# Fitting a nanobody to a PqqD family protein

A protein surface that mixes acidic side chains with oily ones poses a chemical problem. Its hydrophobic groups reward a binder that covers them, but its carboxylates are costly to take out of water unless they receive hydrogen bonds or positive charges in return. The target here, a PqqD family protein from the Bacillus subtilis group, presented such a surface to a 122-residue nanobody.

Target sequence, possibly one domain of the protein: MKVKVHKDVIVYEEDGEIILVNMIKNKFYTLDNFSSYIWTKFSEFNDIAKLIDFISGEYKVDKITVKKDIRDFIYDLARVGIVKVYE

Starting nanobody: QVQLQESGGGSVQAGGSLTLSCAASGYTSSILLTGWFRQAPGKENEGVAAISSSGGFTTYADSVKGRFTISRDNAKDTVYLRMNSLKPEDTAIYYCASAVRNYRSPILPTYWGQGTQVTVSS

Predicted starting complex, target first:
């Protein structure tokens, strides 16, 4: 799975929260503190499988559970036009 | 709830200037971001500029950079769009919109003004 931030999305961070703005689609979205942490890791890993492994190891949660939670988060972002998903 | 009212629209010759105002009322302390958007006849709505409630973040569409300036006066709960060097293609209905904090959902509710017409004649 590959994930790309939509080209029209502007990312603004304040006080540990990330605000995502799609100026073309008139959509405004904020991430809570944990979701903001996961978001910053997208750029760090580039590969969702590596991100899943990192989170599973850091929080001692099985990879199947982490995979489901990460995929659900990504698909929620795709539904509101923040990211594009490539299988 | 937040209510927004635009003002300052009108007709101007190409090369002219106008300043739009977006006055907010209601629960204005919940506003995170306010933006200006425009819709020209037969075109989709497009973002023009946006400013954070703190004023620390501003952004502009490429088509207006260097000509338009967004600013805010927190004492008046008002956001301004100063438009210089206006072109006929800037002709549109201009809307302000504010995204407000929502502690129950990551999707921010957005409140829209009614719009103000800007017409730039050649």
């Amino acid at each position: 799975m590959k994930v790309k931030v939509h080209k029209d999305v502007i990312v603004y961070e304040e006080d540990g929260e990330i605000i995502l703005v799609n100026m073309i689609k008139n959509k405004f979205y904020t991430l809570d503190n944990f979701s903001s942490y996961i978001w910053t890791k997208f750029s760090e890993f580039n590969d969702i499988a590596k991100l899943i492994d990192f989170i599973s190891g850091e929080y001692k949660v099985d990879k199947i559970t982490v995979k489901k939670d990460i995929r659900d988060f990504i698909y929620d972002l795709a539904r509101v036009g923040i990211v594009k998903v490539y299988e | 709830q937040v209510q927004l009212q635009e003002s300052g629209g009108g007709s101007v010759q190409a090369g002219g200037s106008l300043t739009l105002s977006c006055a907010a009322s209601g629960y204005t302390s919940s506003i995170l971001l306010t933006g200006w958007f425009r819709q020209a006849p037969g075109k989709e709505n497009e973002g023009v500029a946006a400013i954070s409630s703190s004023g620390g973040f501003t952004t502009y569409a490429d088509s207006v950079k260097g000509r338009f300036t967004i600013s805010r006066d927190n004492a008046k709960d008002t956001v301004y769009l100063r438009m210089n060097s206006l072109k006929p293609e800037d002709t549109a209905i201009y809307y302000c919109a504010s995204a407000v904090r929502n502690y129950r959902s990551p999707i921010l509710p957005t409140y829209w003004g009614q719009g103000t017409q800007v017409t730039v004649s050649s």

All structures and effects on binding were estimated by computation, and only experiments could confirm them. Residues are numbered sequentially along each chain, without an antibody scheme. Every change was made in the nanobody, and each variant was compared with the baseline, the best design up to that point. The starting design could not be placed reliably on the target.

## The CDR2 and CDR3 loops

The first variant changed P to R at position 106, in CDR3, and was expected to bind about as well as the baseline. Arginine offered a positive charge to an acidic surface, but the binding arrangement stayed uncertain, so no partner could be assigned to it. The change was not kept.

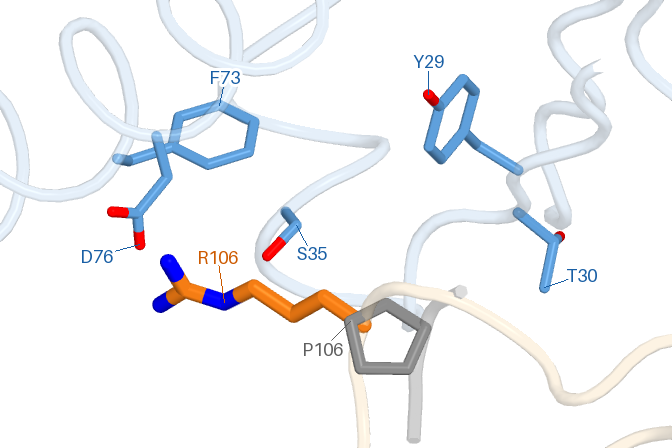
P to R at position 106 is shown with target Y29, T30, S35, F73 and D76, with the old side chain gray, the new one orange and the target's residues blue. Each close-up shows one of several predicted models, with close polar atoms joined by dashes; some don't hold up in repeat predictions, and the text doesn't count them.

Changing T to V at position 59 in CDR2, along with P to E at position 106 and I to R at position 107 in CDR3, gave a variant expected to be a weaker binder. Two nonpolar loop residues had become charged, but without dependable contacts no single change could be blamed.

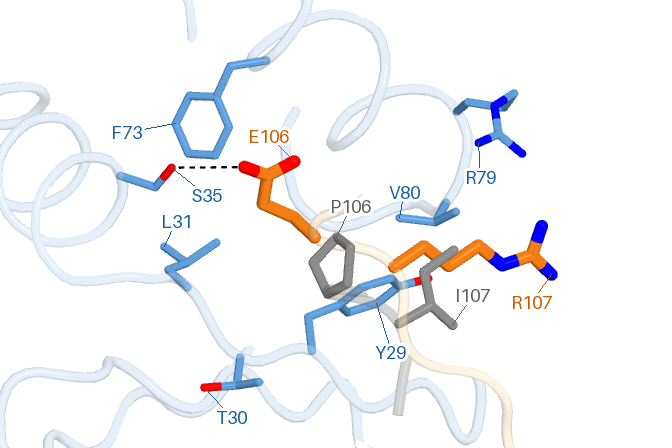
P to E at position 106 and I to R at position 107 are shown with target Y29, L31, S35, F73 and V80.

With S to M at position 54, in CDR2, expected binding was essentially unchanged. A flexible, oily side chain replaced a small hydroxyl, and the nanobody's placement remained unresolved.

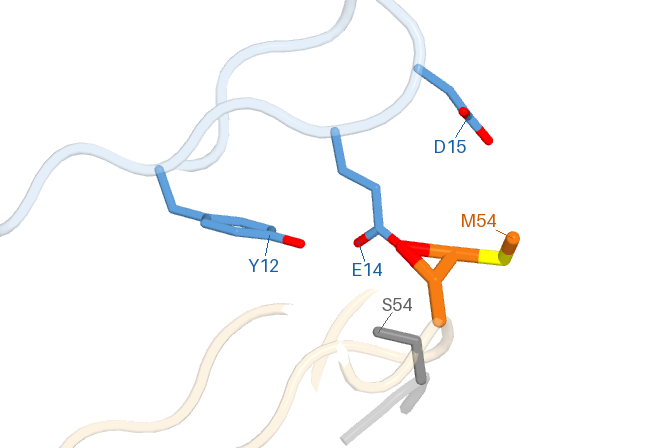
S to M at position 54 is shown with target Y12, E14 and D15.

A weaker binder was expected from F to L at position 57 in CDR2, combined with I to D at position 107 and L to R at position 108 in CDR3. Losing an aromatic ring and two oily side chains may have left less surface to bury, though no reliable contacts supported that inference.

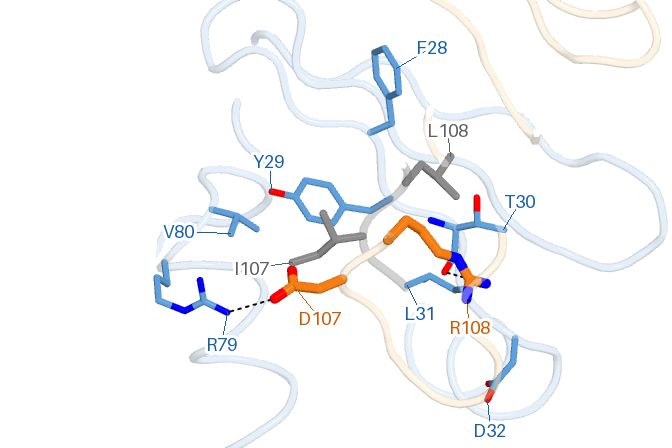
I to D at position 107 and L to R at position 108 are shown with target F28, Y29, L31, D32 and V80.

On its own, F to T at position 57 was also expected to weaken binding. This suggested that the large ring had value, although its partners could not yet be identified. The starting design remained the baseline.

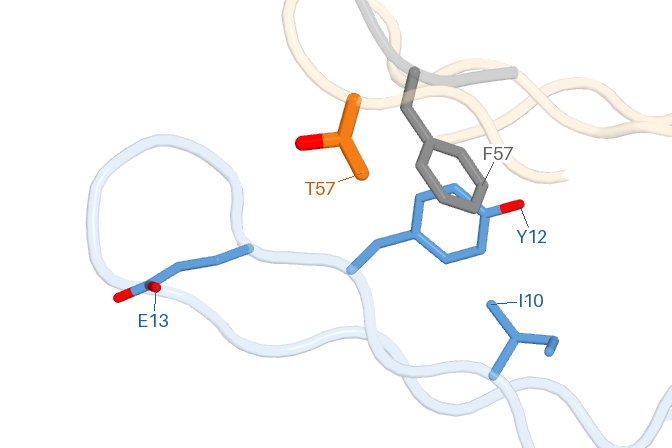
F to T at position 57 is shown with target I10, Y12 and E13.

## Along CDR3

L to W at position 108 left expected binding about level with the baseline. Tryptophan supplied a much broader surface, yet no well-defined complex emerged.

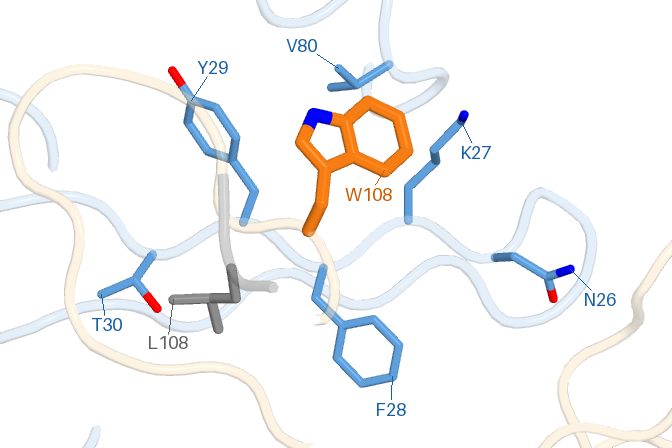
L to W at position 108 is shown with target N26, K27, F28, Y29 and T30.

The variant with L to F at position 108 was expected to be neither stronger nor weaker. Its placement was also doubtful, so an aromatic ring alone seemed insufficient here.

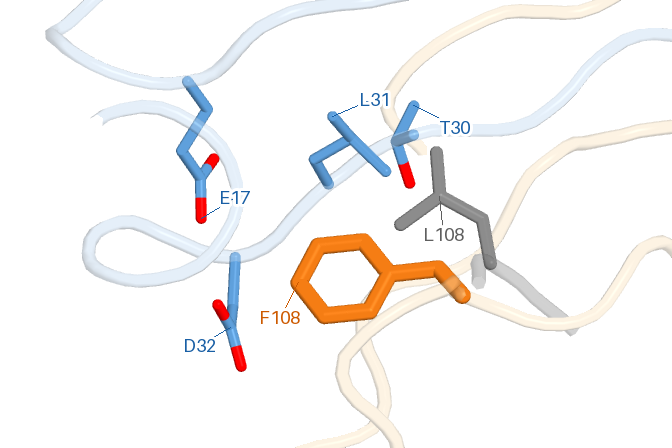
L to F at position 108 is shown with target E17, T30, L31 and D32, with the old binder laid onto the new pose.

Next door, I to Y at position 107 made little difference to expected binding. A ring bearing a hydroxyl was tolerated in place of the branched side chain, but its contacts could not be established.

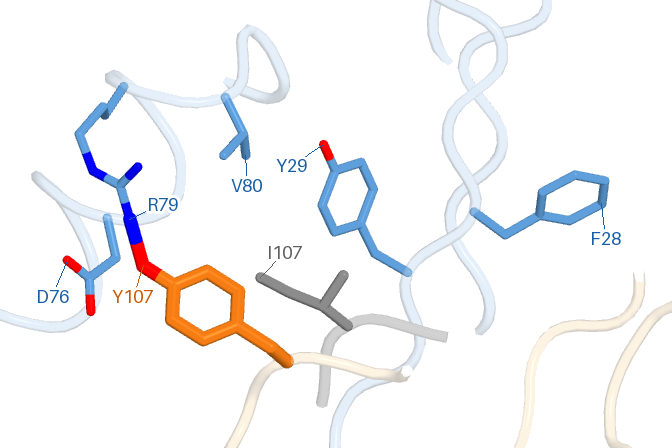
I to Y at position 107 is shown with target F28, Y29, D76, R79 and V80.

Together, P to R at position 106, L to A at position 108 and P to E at position 109 were expected to give a comparable binder. Removing two prolines probably loosened the loop, but the models were too uncertain to explain the result.

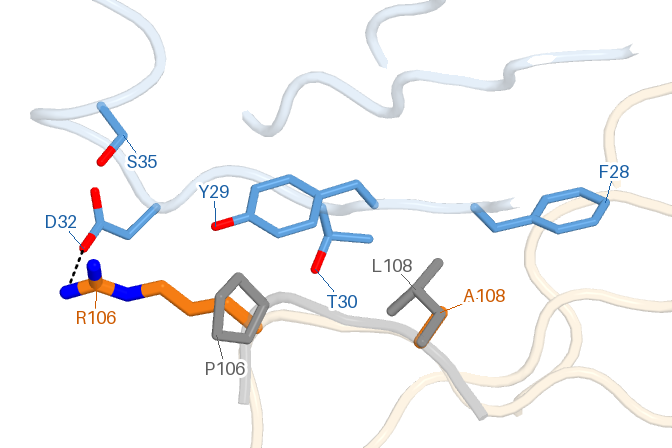
P to R at position 106 and L to A at position 108 are shown with target F28, Y29, T30, D32 and S35.

Expected binding also held steady with I to M at position 107. Methionine preserved the oily character with more flexibility, again without settling the nanobody on the target. None of these CDR3 changes was carried forward.

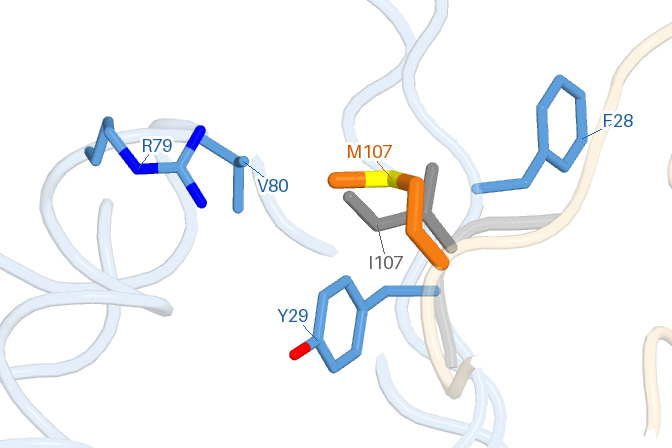
I to M at position 107 is shown with target F28, Y29, R79 and V80.

## CDR1 and the neighboring loops

The variant with L to R at position 33, in CDR1, was expected to be a weaker binder and was set aside. A charge may have been unwelcome where leucine had been, though neither design gave trustworthy contacts.

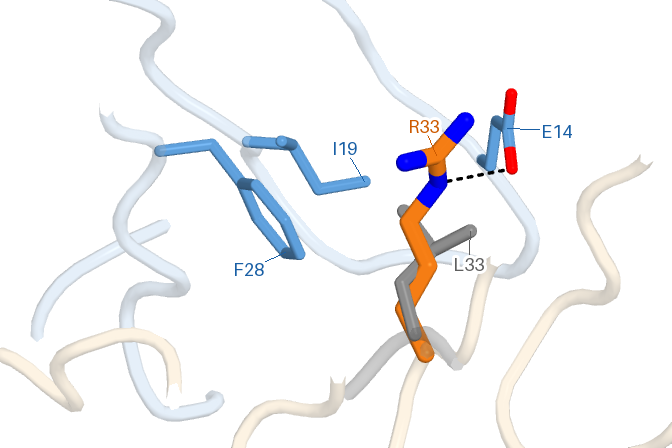
L to R at position 33 is shown with target E14, I19 and F28, with the old binder laid onto the new pose.

Changing L to T at position 32 in CDR1, S to K at position 54 in CDR2 and L to Y at position 108 in CDR3 gave a variant expected to be a much stronger binder. It became the baseline, and its contacts could now be read.

The new T32 rested against target T30 and hydrogen-bonded to it. K54 lay along target E14 and D15, forming a salt bridge with D15. Y108 covered target E17, T30, L31 and D32, hydrogen-bonded to E17 and paired its backbone with that of T30.

Each side chain thus offered both contact surface and a polar group. Tyrosine's hydroxyl might explain a benefit that phenylalanine and tryptophan had not delivered, but the three changes came together and none could be credited separately.

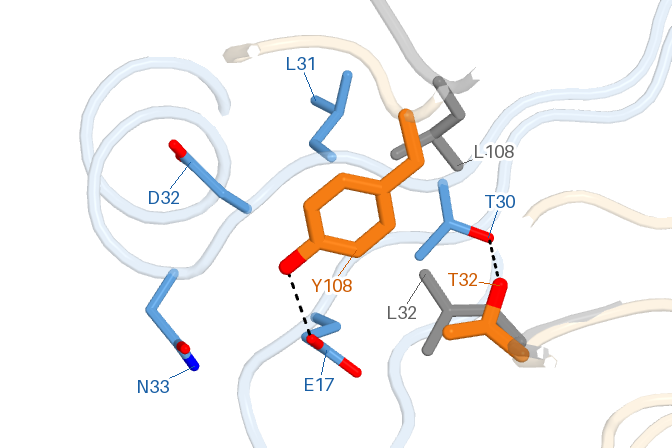
L to Y at position 108 and L to T at position 32 are shown with target E17, T30, L31, D32 and N33, with the old binder laid onto the new pose.

A much weaker binder was expected after changing T to I at position 34 in CDR1, with S to G at position 52 and G to S at position 56 in CDR2. The hydrogen bond from S52 to target E14 disappeared, leaving glycine only grazing that residue. S56 bonded to target Y12 through its side chain, where G56 had used its backbone. I34 lost threonine's faint contact with target F28, and the nanobody's F57 lost contact with target I19.

Removing a carboxylate's partner while moving a glycine may have disrupted the fit of CDR2, though the individual effects were inseparable. The variant was dropped.

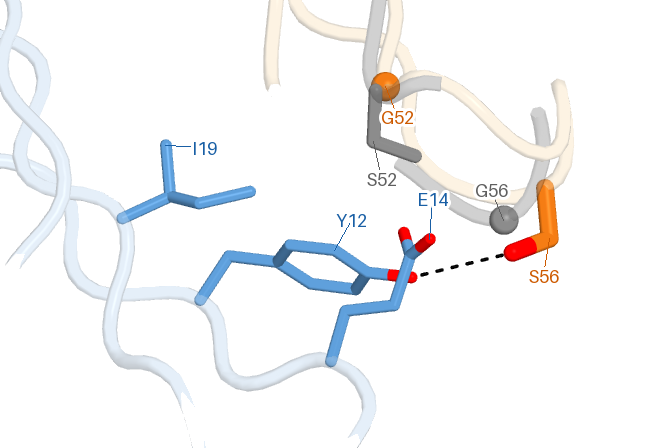
G to S at position 56 and S to G at position 52 are shown with target Y12, E14 and I19.

## CDR3 against the target's helices and strands

P to R at position 106, tried on the current baseline, was expected to give a stronger binder and was kept. Like proline, arginine paired its backbone with target D32 and lay against target F73. It added a hydrogen bond to S35 and a salt bridge with D69, both in target helices. Elsewhere, the backbone of the nanobody's S53 gained a hydrogen bond to target E14.

The same change had been neutral in the starting design. Arginine probably needed the rest of the interface to hold it within reach of these partners.

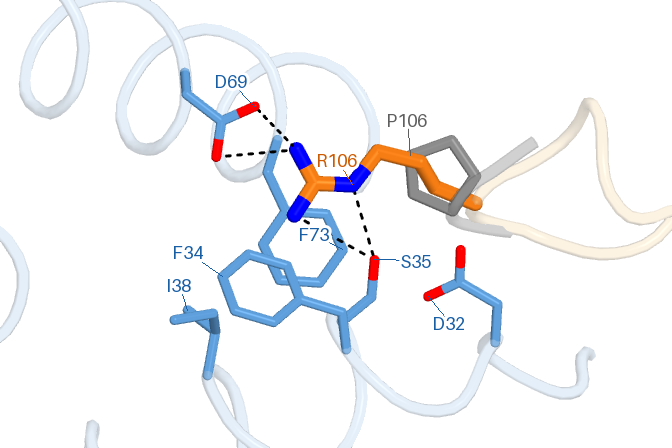
P to R at position 106 is shown with target D32, F34, S35, D69 and F73.

At the base of CDR3, A to I at position 97 was expected to make a stronger binder, and this variant became the baseline. Both residues touched F28 on a target strand, but isoleucine offered the ring more nonpolar surface. The nanobody also gained contacts from L33 to target V21, A50 to target F28 and T59 to target I10, suggesting a closer fit across this hydrophobic patch.

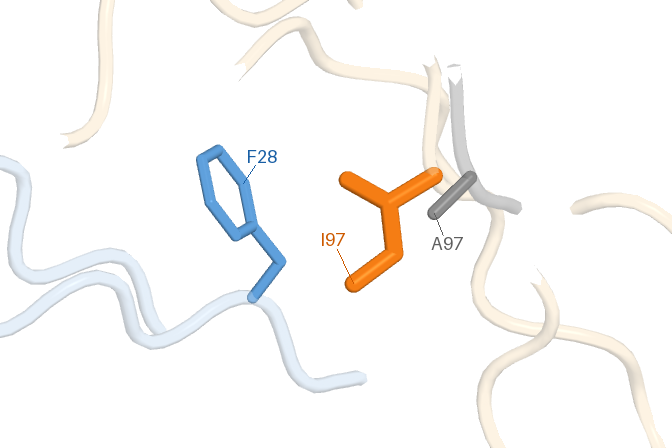
A to I at position 97 is shown with target F28.

When R to G at position 106 was tried, the expected result was a weaker binder. Glycine retained the backbone pairing with target D32 but lost arginine's interactions with target S35, D69 and F73. The nanobody's S53 also lost its hydrogen bonds to target E14. The side chain appeared to matter in this setting, and R106 stayed.

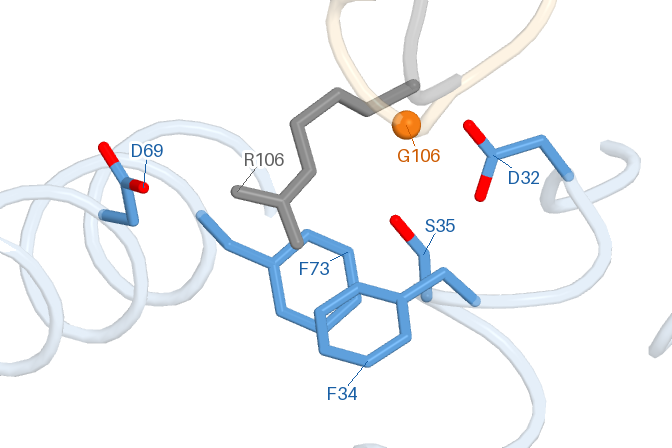
R to G at position 106 is shown with target D32, F34, S35, D69 and F73.

## Position 59 in CDR2

T to K at position 59 was expected to give a binder of similar strength and was not adopted. Lysine touched target I10 and M23 as threonine had, presumably through its hydrocarbon stem. A new hydrogen bond from the nanobody's G56 backbone to target E14 brought no clear benefit.

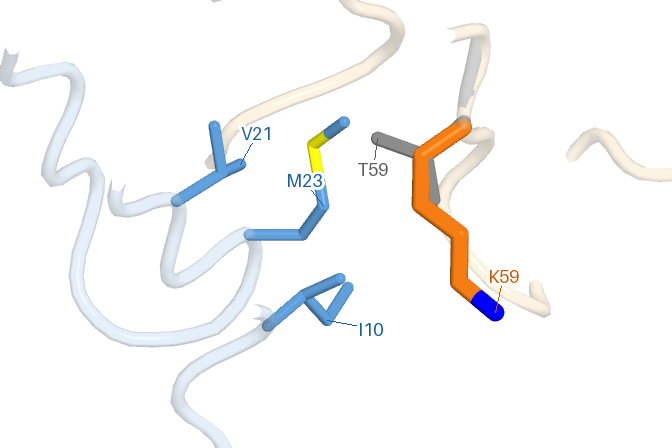
T to K at position 59 is shown with target I10, V21 and M23.

With T to I at position 59, expected binding was likewise about the same, and threonine was retained. Isoleucine also met target I10 and M23, while the nanobody lost its L33 contact with target V21 and its S53 backbone bond to target E14. The position seemed tolerant of quite different side chains.

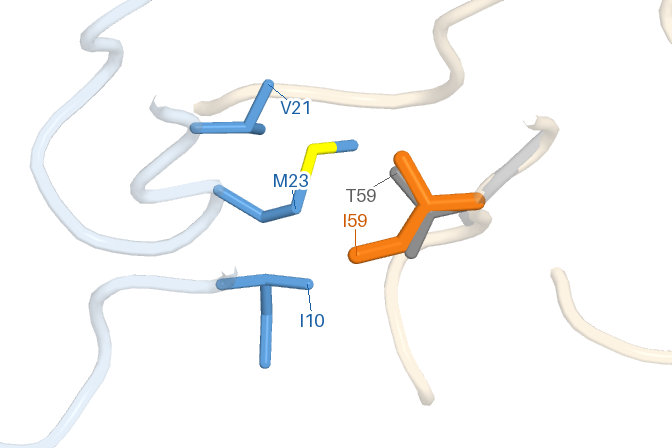
T to I at position 59 is shown with target I10, V21 and M23.

## What this target wants

The best design carried T32, K54, I97, R106 and Y108. It was expected to be a much stronger binder than the start, and its interface was predicted with confidence.

Final nanobody: QVQLQESGGGSVQAGGSLTLSCAASGYTSSITLTGWFRQAPGKENEGVAAISSKGGFTTYADSVKGRFTISRDNAKDTVYLRMNSLKPEDTAIYYCISAVRNYRSRIYPTYWGQGTQVTVSS

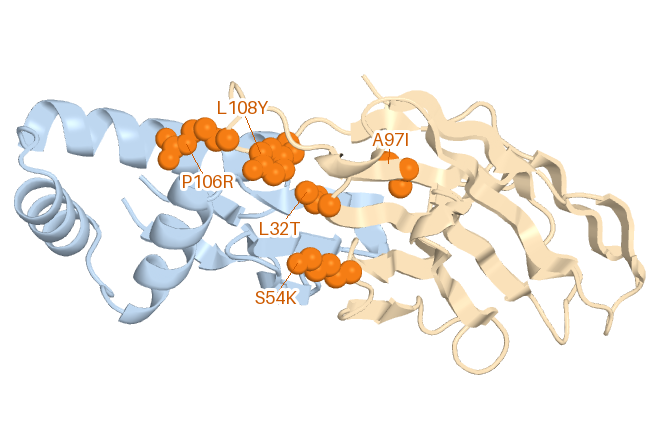
The whole final complex is shown with the target pale blue, the binder pale orange and the side chains that differ from the start as orange spheres.

The predictions favored hydrophobic cover for the target's strands, with the nanobody's L33, F57 and I97 spread over target I10, Y12, I19, V21 and F28. The nanobody's I107 occupied another largely oily patch, including target Y29, L31, L77 and V80.

Around these patches, the predictions favored partners for polar groups: serines at 52 and 53 for target E14, lysine at 54 for target D15, arginine at 101 and tyrosine at 108 for target E17, and threonine at 32 for target T30. Among the retained changes, only arginine at 106, reaching target D69, and isoleucine at 97 showed a benefit individually.

The predictions argued against glycine at 106 and against changing 34, 52 and 56 together as tried. With less structural certainty, they also disfavored arginine at 33, threonine at 57 and the combinations that put a charge at 107. Position 59 offered latitude, accepting threonine, lysine or isoleucine with little change in expected binding.